A helical surface that mixes charged and polar side chains with a few nonpolar ones poses a problem of balance: a binder has to bury what is greasy while replacing the water that it strips from everything else. The site on this DUF7344 domain-containing protein from Haladaptatus was such a surface, and the binder was a nanobody. All structures here were modeled, and the effects on binding were estimated from them without any experimental test.

Target sequence: MKPVNTVHQPLSVDTACALLAHQHRRVILEHLQKTERGTATLSELTTSIQTQGDEIESAQQGRSVLLHQHLPKLADHGLIDYDHRSETVRYRDDSQIERLLELGRFYK

Starting nanobody: QVQLVESGGGLVQAGGSLRLSCAASGRSQKHISLGWFRQAQGKEREFVATIHVPHHALYYTNSVKGRFTISRDDATNTVYLQMNSLKPEDTAIYYCAADPKMDKNGLQYIDYSGYWGQGTQVTVSS

Co-folded model of the target and the binder:
Amino acid sequence: MKPVNTVHQPLSVDTACALLAHQHRRVILEHLQKTERGTATLSELTTSIQTQGDEIESAQQGRSVLLHQHLPKLADHGLIDYDHRSETVRYRDDSQIERLLELGRFYK
Amino acid sequence: QVQLVESGGGLVQAGGSLRLSCAASGRSQKHISLGWFRQAQGKEREFVATIHVPHHALYYTNSVKGRFTISRDDATNTVYLQMNSLKPEDTAIYYCAADPKMDKNGLQYIDYSGYWGQGTQVTVSS
């Protein structure tokens, strides 16, 4: 019997792939995984997607896309917590997402 | 506490036009950068256009450049999205979004972050 439990119950394979299909979300998650505490400010993430993200032409546009598109989607699936008061994003460790990101680097 | 009310959606033939409105109200409505996002059925929400204050710098997603125009009436703090040459691919619920600036004391308007109205449906028939 193939261990079905190696797939995390709250996150289906289809959902994990959909979350990682957007280039901005890969940049966000990779940024968070490089930090010691798994945290970053909205400003730091804005700089990352402005520098590395497709179609981001300004810091204010990048901030808007994070606040209204990507952070809510990641939070809804439990990959991050966002504190509006401090504008701080915290990554919630997820070995499935980490492995998928590593595999994605190999398949370019 | 900023309240955003979208209006102006409807059903239109391909090639037609619609004008969406977003009225921002509340004590922090002044100097708010406003933008439009849209979500088609079965797809994730995506950026459409934004107008940045105070200089009204404009940014559009590539698929709408040349067809959509965002504008702002500073007197009423209302943002418009003029949508011309509409295509079936533009069918979506359109949401207005705000990014209020922190005031001089560094306070954030946490209740404004990620605020969405119910949106306004735009349907473009072929």

Numbering ran sequentially along each chain and followed no antibody scheme. At the start, the nanobody's framework residues Phe37, Phe47 and Trp116 covered the target's Gln61, Val65 and His68. Its Glu44, Lys65 and Asp99 formed salt bridges with the target's Arg25, Glu57 and Arg63, respectively. Each trial made one mutation in the baseline, the best design up to that point.

Trial 1 changed tyrosine 112 to phenylalanine in CDR3, where the tyrosine had no stable contact with the target. Predicted binding was greatly improved, and the mutation entered the baseline. Phe112 nestled against the target's Leu71, Pro72, Tyr82 and His84. Losing the hydroxyl probably let the ring settle on this largely nonpolar patch without burying a polar group.

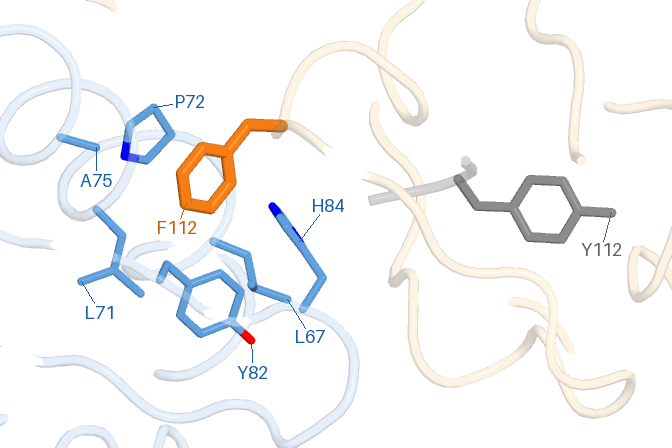
Tyrosine 112 (gray) to phenylalanine (orange) among target Leu71, Pro72, Tyr82 and His84 (blue), with the old binder laid onto the new pose. Each close-up shows one of several predicted models, with close polar atoms joined by dashes; the text counts only contacts that most of the models share.

Trial 2 mutated phenylalanine 112 to isoleucine, replacing the ring that lay on that patch. The variant ranked far lower and was dropped. It could not be placed on the target with confidence, so its contacts were unknown, but a short, branched side chain may have been unable to cover the same surface as a flat ring.

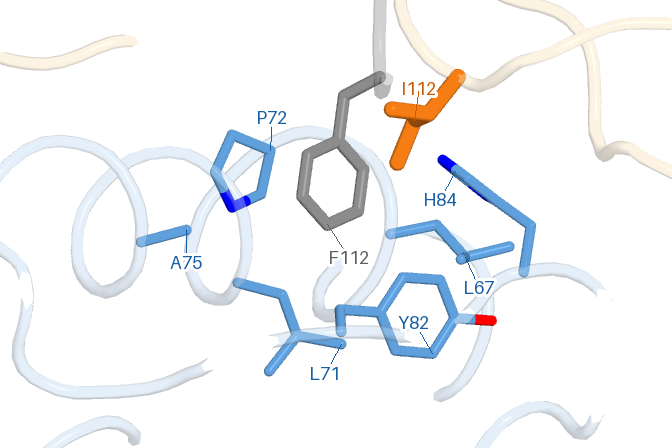
Phenylalanine 112 to isoleucine, with target Leu71, Pro72, Tyr82 and His84.

In trial 3, aspartate 99 to glutamate lengthened the CDR3 side chain that was paired with the target's Arg63. Predicted affinity decreased sharply, and Asp99 stayed. Glu99 kept the salt bridge and also reached target Leu67. Elsewhere the binder gained hydrogen bonds to target Gln60 and Gln69, while its Phe37 left target Ser64. These contacts did not explain so large a loss, although the longer chain may have fitted only with strain.

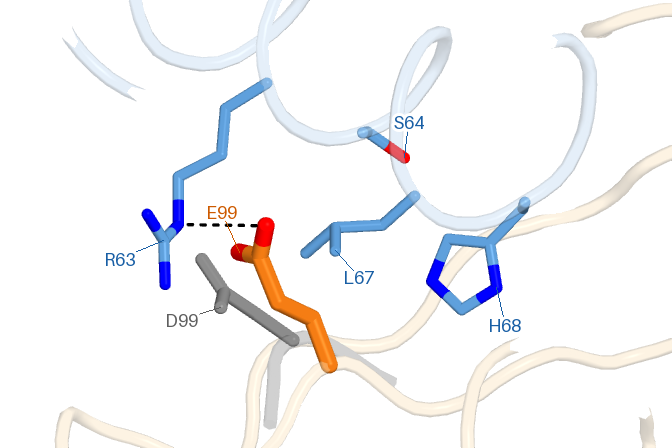
Aspartate 99 to glutamate, with target Arg63 and Leu67.

Trial 4 changed tyrosine 59 to leucine in CDR2, where the ring rested on the target's Ser58 and Gln61. The variant came out behind in the prediction and was set aside. Leu59 touched only Gln61, which suggested that it was too small to span this polar stretch.

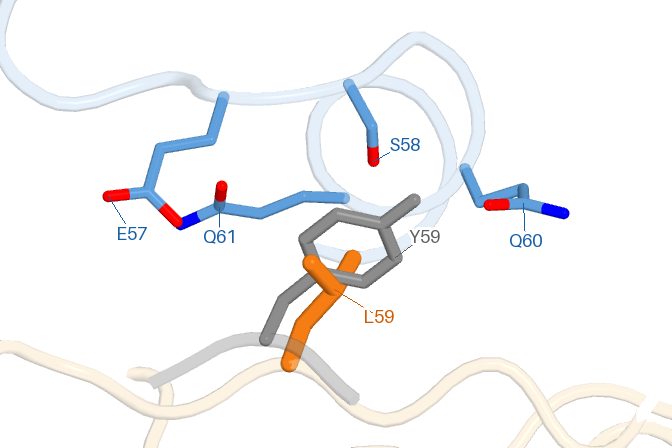
Tyrosine 59 to leucine, with target Glu57, Ser58 and Gln61.

Trial 5 took aspartate 99 to tryptophan, again replacing the partner of target Arg63. Predicted binding was greatly reduced, so the baseline stood. No reliable pose emerged. A bulky, neutral indole could not have formed the salt bridge and probably crowded the loop as well.

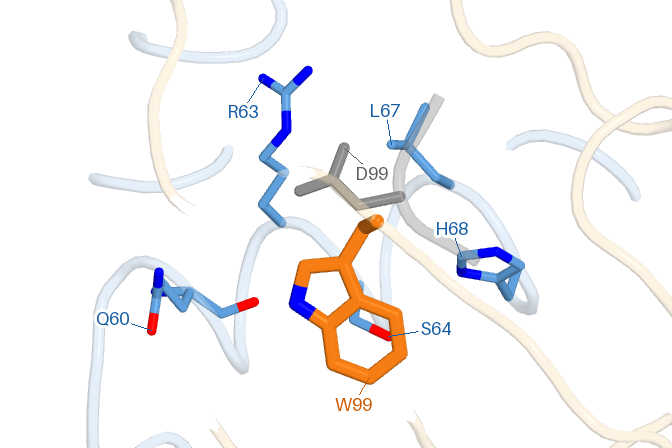
Aspartate 99 to tryptophan, with target Arg63, Ser64 and Leu67.

Trial 6 changed tyrosine 109 to arginine, at a CDR3 position that only grazed the target's His84. This design ranked lower and was not kept. Arg109 found no lasting partner, and the binder's Phe112 lost contact with His84, although hydrogen bonds formed elsewhere to target Glu55 and Gln69. The tyrosine may have mattered more for shaping the loop than for touching the target.

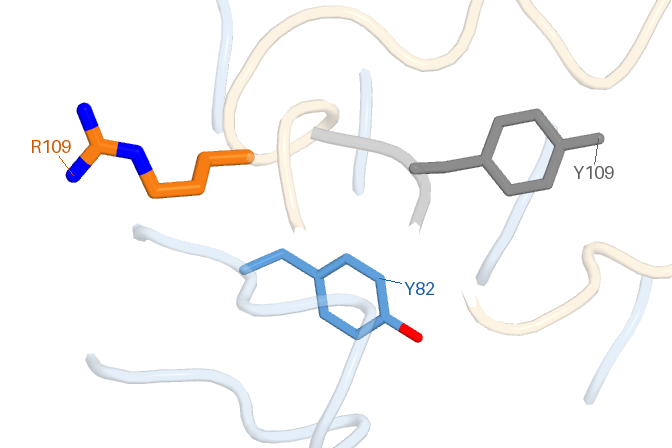
Tyrosine 109 to arginine near target Tyr82, with the old binder laid onto the new pose.

In trial 7, tyrosine 109 to asparagine put a small amide in place of the same ring at the edge of target His84. The variant was predicted to bind more weakly, and Tyr109 remained. Asn109 made a backbone hydrogen bond with His84, and the binder's Phe47 made one with target Gln69. However, Phe112 again came away from His84, and Phe37 from target Ser64. The new hydrogen bonds apparently did not repay the lost packing.

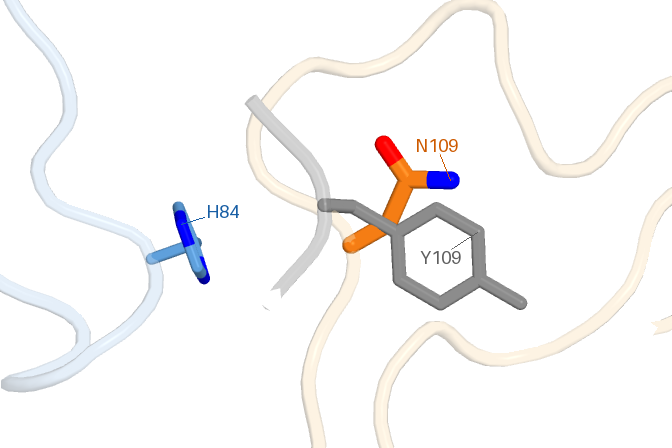
Tyrosine 109 to asparagine, with target His84.

Trial 8 mutated aspartate 111 to tyrosine in CDR3, where the aspartate just brushed the target's His84. It came out far behind in the prediction and was discarded. The modeled complex was too uncertain to read, though a large ring directly beside the binder's Phe112 could have upset the conformation of the loop.

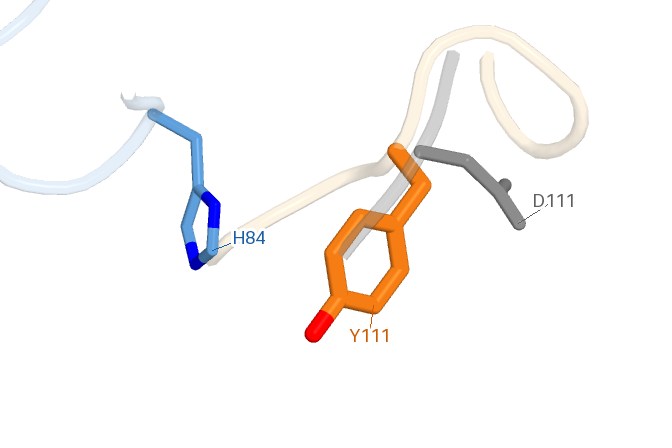
Aspartate 111 to tyrosine, with target His84.

Trial 9 changed phenylalanine 112 to aspartate, at the position facing target Leu71, Pro72, Tyr82 and His84. Predicted affinity decreased steeply, and the baseline kept its ring. The variant had no dependable placement. A small carboxylate would be costly to strip of water on this patch and would offer little packing in return.

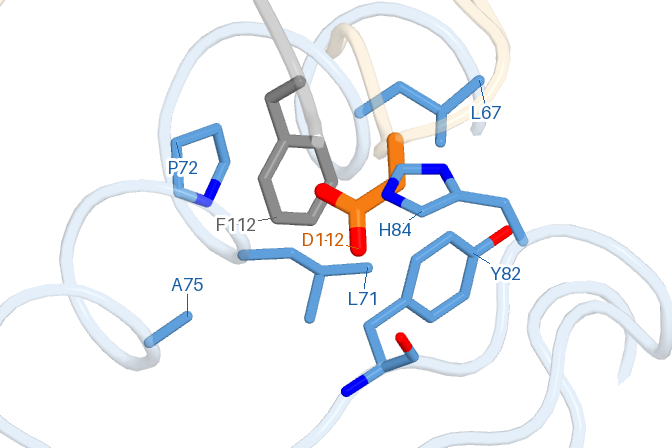
Phenylalanine 112 to aspartate by target Leu71, Pro72, Tyr82 and His84, with the variant laid onto the earlier design's pose.

Trial 10 changed histidine 52 to aspartate in CDR2, where the histidine leaned on the target's Gln60. The design ranked higher and became the baseline. Asp52 lay against the same glutamine, so the contacts offered no clear explanation. A compact hydrogen-bond acceptor may simply have suited these polar surroundings better than an imidazole.

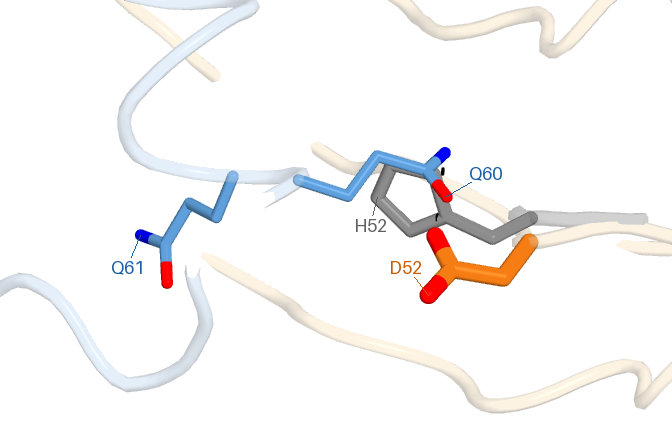
Histidine 52 to aspartate, with target Gln60 and Gln61.

In trial 11, phenylalanine 112 to leucine placed an aliphatic side chain where the ring met target Leu71, Pro72, Tyr82 and His84. The variant was predicted to bind far more weakly and went no further. Leu112 retained only the contact with His84. Together with the isoleucine result, this suggested that hydrophobicity was not enough, and that the patch called for the reach and flat face of a phenyl ring.

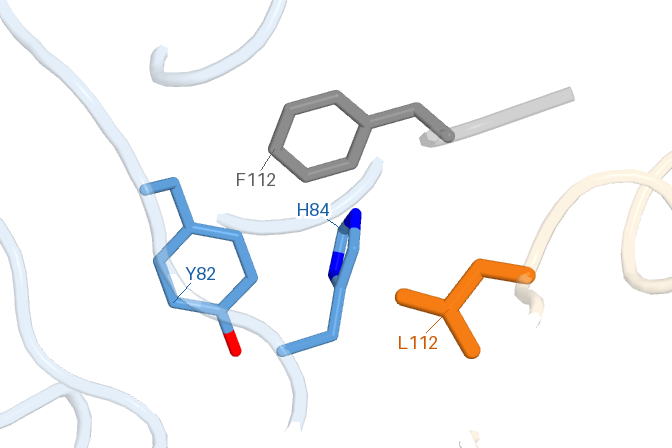
Phenylalanine 112 to leucine by target Tyr82 and His84, with the old binder laid onto the new pose.

Trial 12 mutated threonine 50 to serine, trimming a methyl group from a CDR2 residue in marginal contact with target Gln60. Predicted affinity increased, and the mutation was carried forward. Ser50 itself only skimmed target Gln61. Elsewhere in the binder, Phe47 gained a backbone hydrogen bond with target Gln69, Tyr59 met target Gln61 and Tyr115 met target Leu67, while Lys65 lost its salt bridge to target Glu57. The benefit was probably indirect, with the smaller side chain letting the surfaces settle differently.

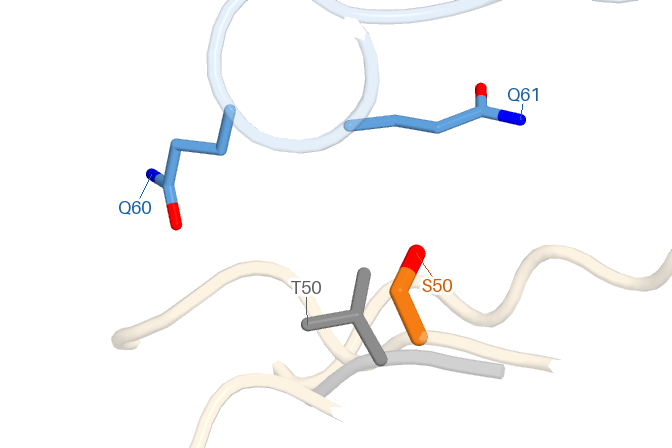
Threonine 50 to serine, with target Gln60 and Gln61.

Trial 13 changed tyrosine 59 to aspartate, replacing a ring that now lay across the target's Glu57, Ser58 and Gln61. Predicted binding was reduced, and the tyrosine stayed. Asp59 hydrogen-bonded to Ser58 and touched Gln61, and the binder's Lys65 regained its salt bridge. However, binder residues Phe47, Asp52 and Val53 lost hydrogen bonds with target Gln69, Ser58 and Gln60, respectively. As with leucine, a smaller side chain seemed a poor substitute for the broad ring.

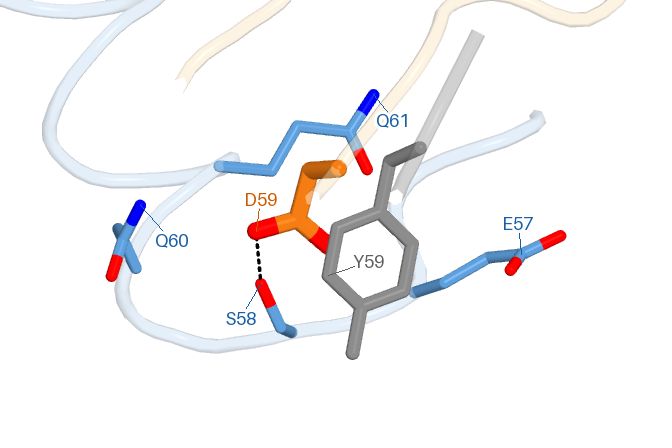
Tyrosine 59 to aspartate, with target Glu57, Ser58, Gln60 and Gln61.

In trial 14, aspartate 111 to asparagine removed the charge from a residue at the fringe of target His84. The variant ranked lower, leaving the baseline as it was. Asn111 had no persistent target contact. The binder's Ile110 gained a backbone hydrogen bond with His84, but its Phe112 and Tyr115 both lost their hold on that histidine. Since tyrosine had also fared poorly here, the carboxylate may have helped to organize CDR3.

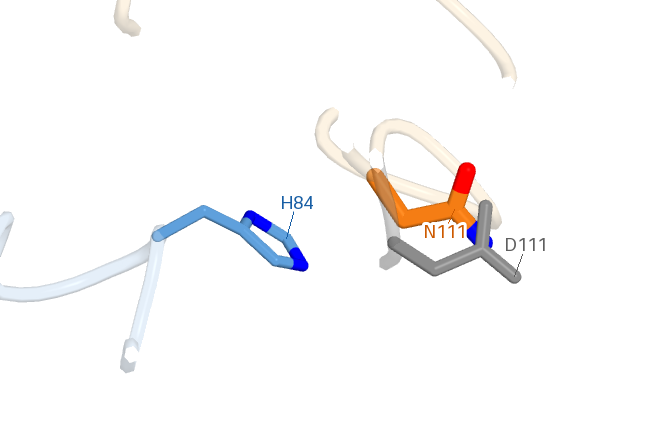
Aspartate 111 to asparagine, with target His84.

Trial 15 took phenylalanine 112 to glutamate, replacing the ring on target Leu71, Pro72, Tyr82 and His84. The design fell far behind in the prediction and was not retained. No trustworthy pose was found. Like aspartate, glutamate presumably brought a charge that the patch could not accommodate, despite its greater length.

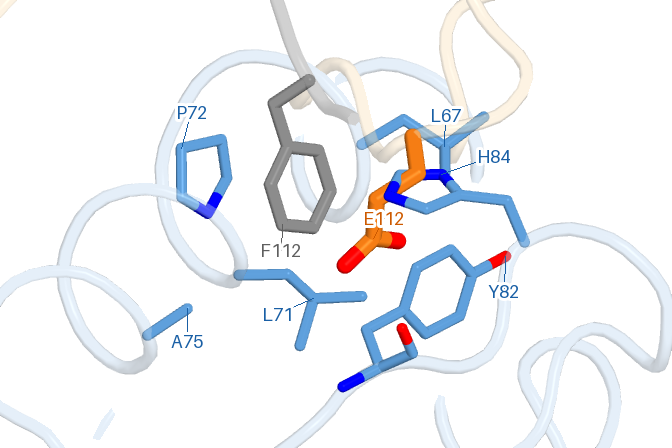
Phenylalanine 112 to glutamate by target Leu71, Pro72, Tyr82 and His84, with the variant laid onto the earlier design's pose.

Trial 16 changed isoleucine 110 to glutamine, at a CDR3 position in light contact with target His84. Predicted binding was essentially unchanged, and the baseline kept Ile110. Gln110 touched His84 just as lightly, and the backbone hydrogen bond between the binder's Phe47 and target Gln69 disappeared. This side chain probably contributed little to the interface.

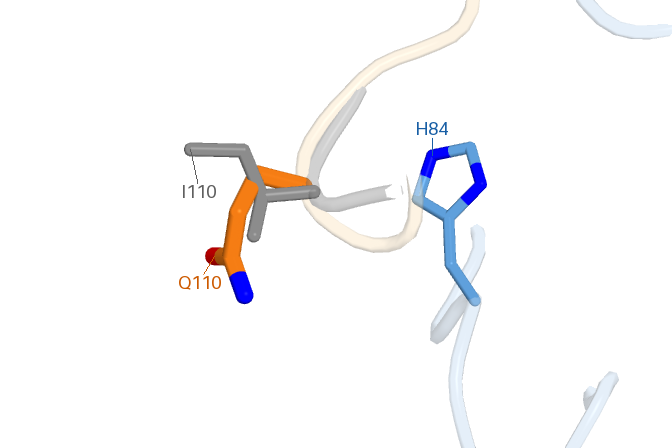
Isoleucine 110 to glutamine, with target His84.

The best design overall came from trial 12 and combined tyrosine 112 to phenylalanine, histidine 52 to aspartate and threonine 50 to serine. It ranked far higher than the starting nanobody, and its interface was predicted with confidence.

Final nanobody: QVQLVESGGGLVQAGGSLRLSCAASGRSQKHISLGWFRQAQGKEREFVASIDVPHHALYYTNSVKGRFTISRDDATNTVYLQMNSLKPEDTAIYYCAADPKMDKNGLQYIDFSGYWGQGTQVTVSS

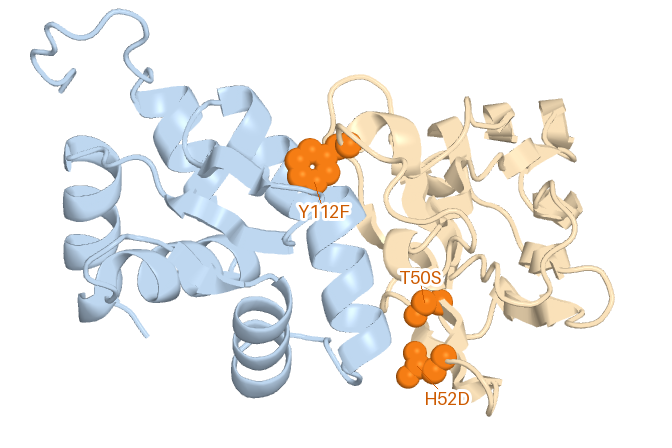
The whole final complex, with the target in pale blue, the binder in pale orange and the side chains that differ from the start as orange spheres.

Above all, the predictions favored phenylalanine at binder position 112, set against the target's Leu71, Pro72, Tyr82 and His84. Tyrosine, leucine, isoleucine and both acids were far poorer there. They also favored a short acid at position 99 facing target Arg63, a broad tyrosine ring at 59 across target Glu57, Ser58 and Gln61, and the small polar residues Ser50 and Asp52 in CDR2. The binder's Phe37, Phe47, Tyr115 and Trp116 covered the target's helical face from Gln61 to Pro72, and its Glu44 paired with target Arg25, although none of these was varied.

The predictions argued against added length or bulk at position 99, smaller side chains at 59, and replacement of the binder's Tyr109 or Asp111, which hardly met the target but may have supported the loop. Position 110, by contrast, tolerated glutamine. Extra hydrogen bonds were no guarantee of better predicted binding, and the favored designs were those that kept their aromatic packing intact.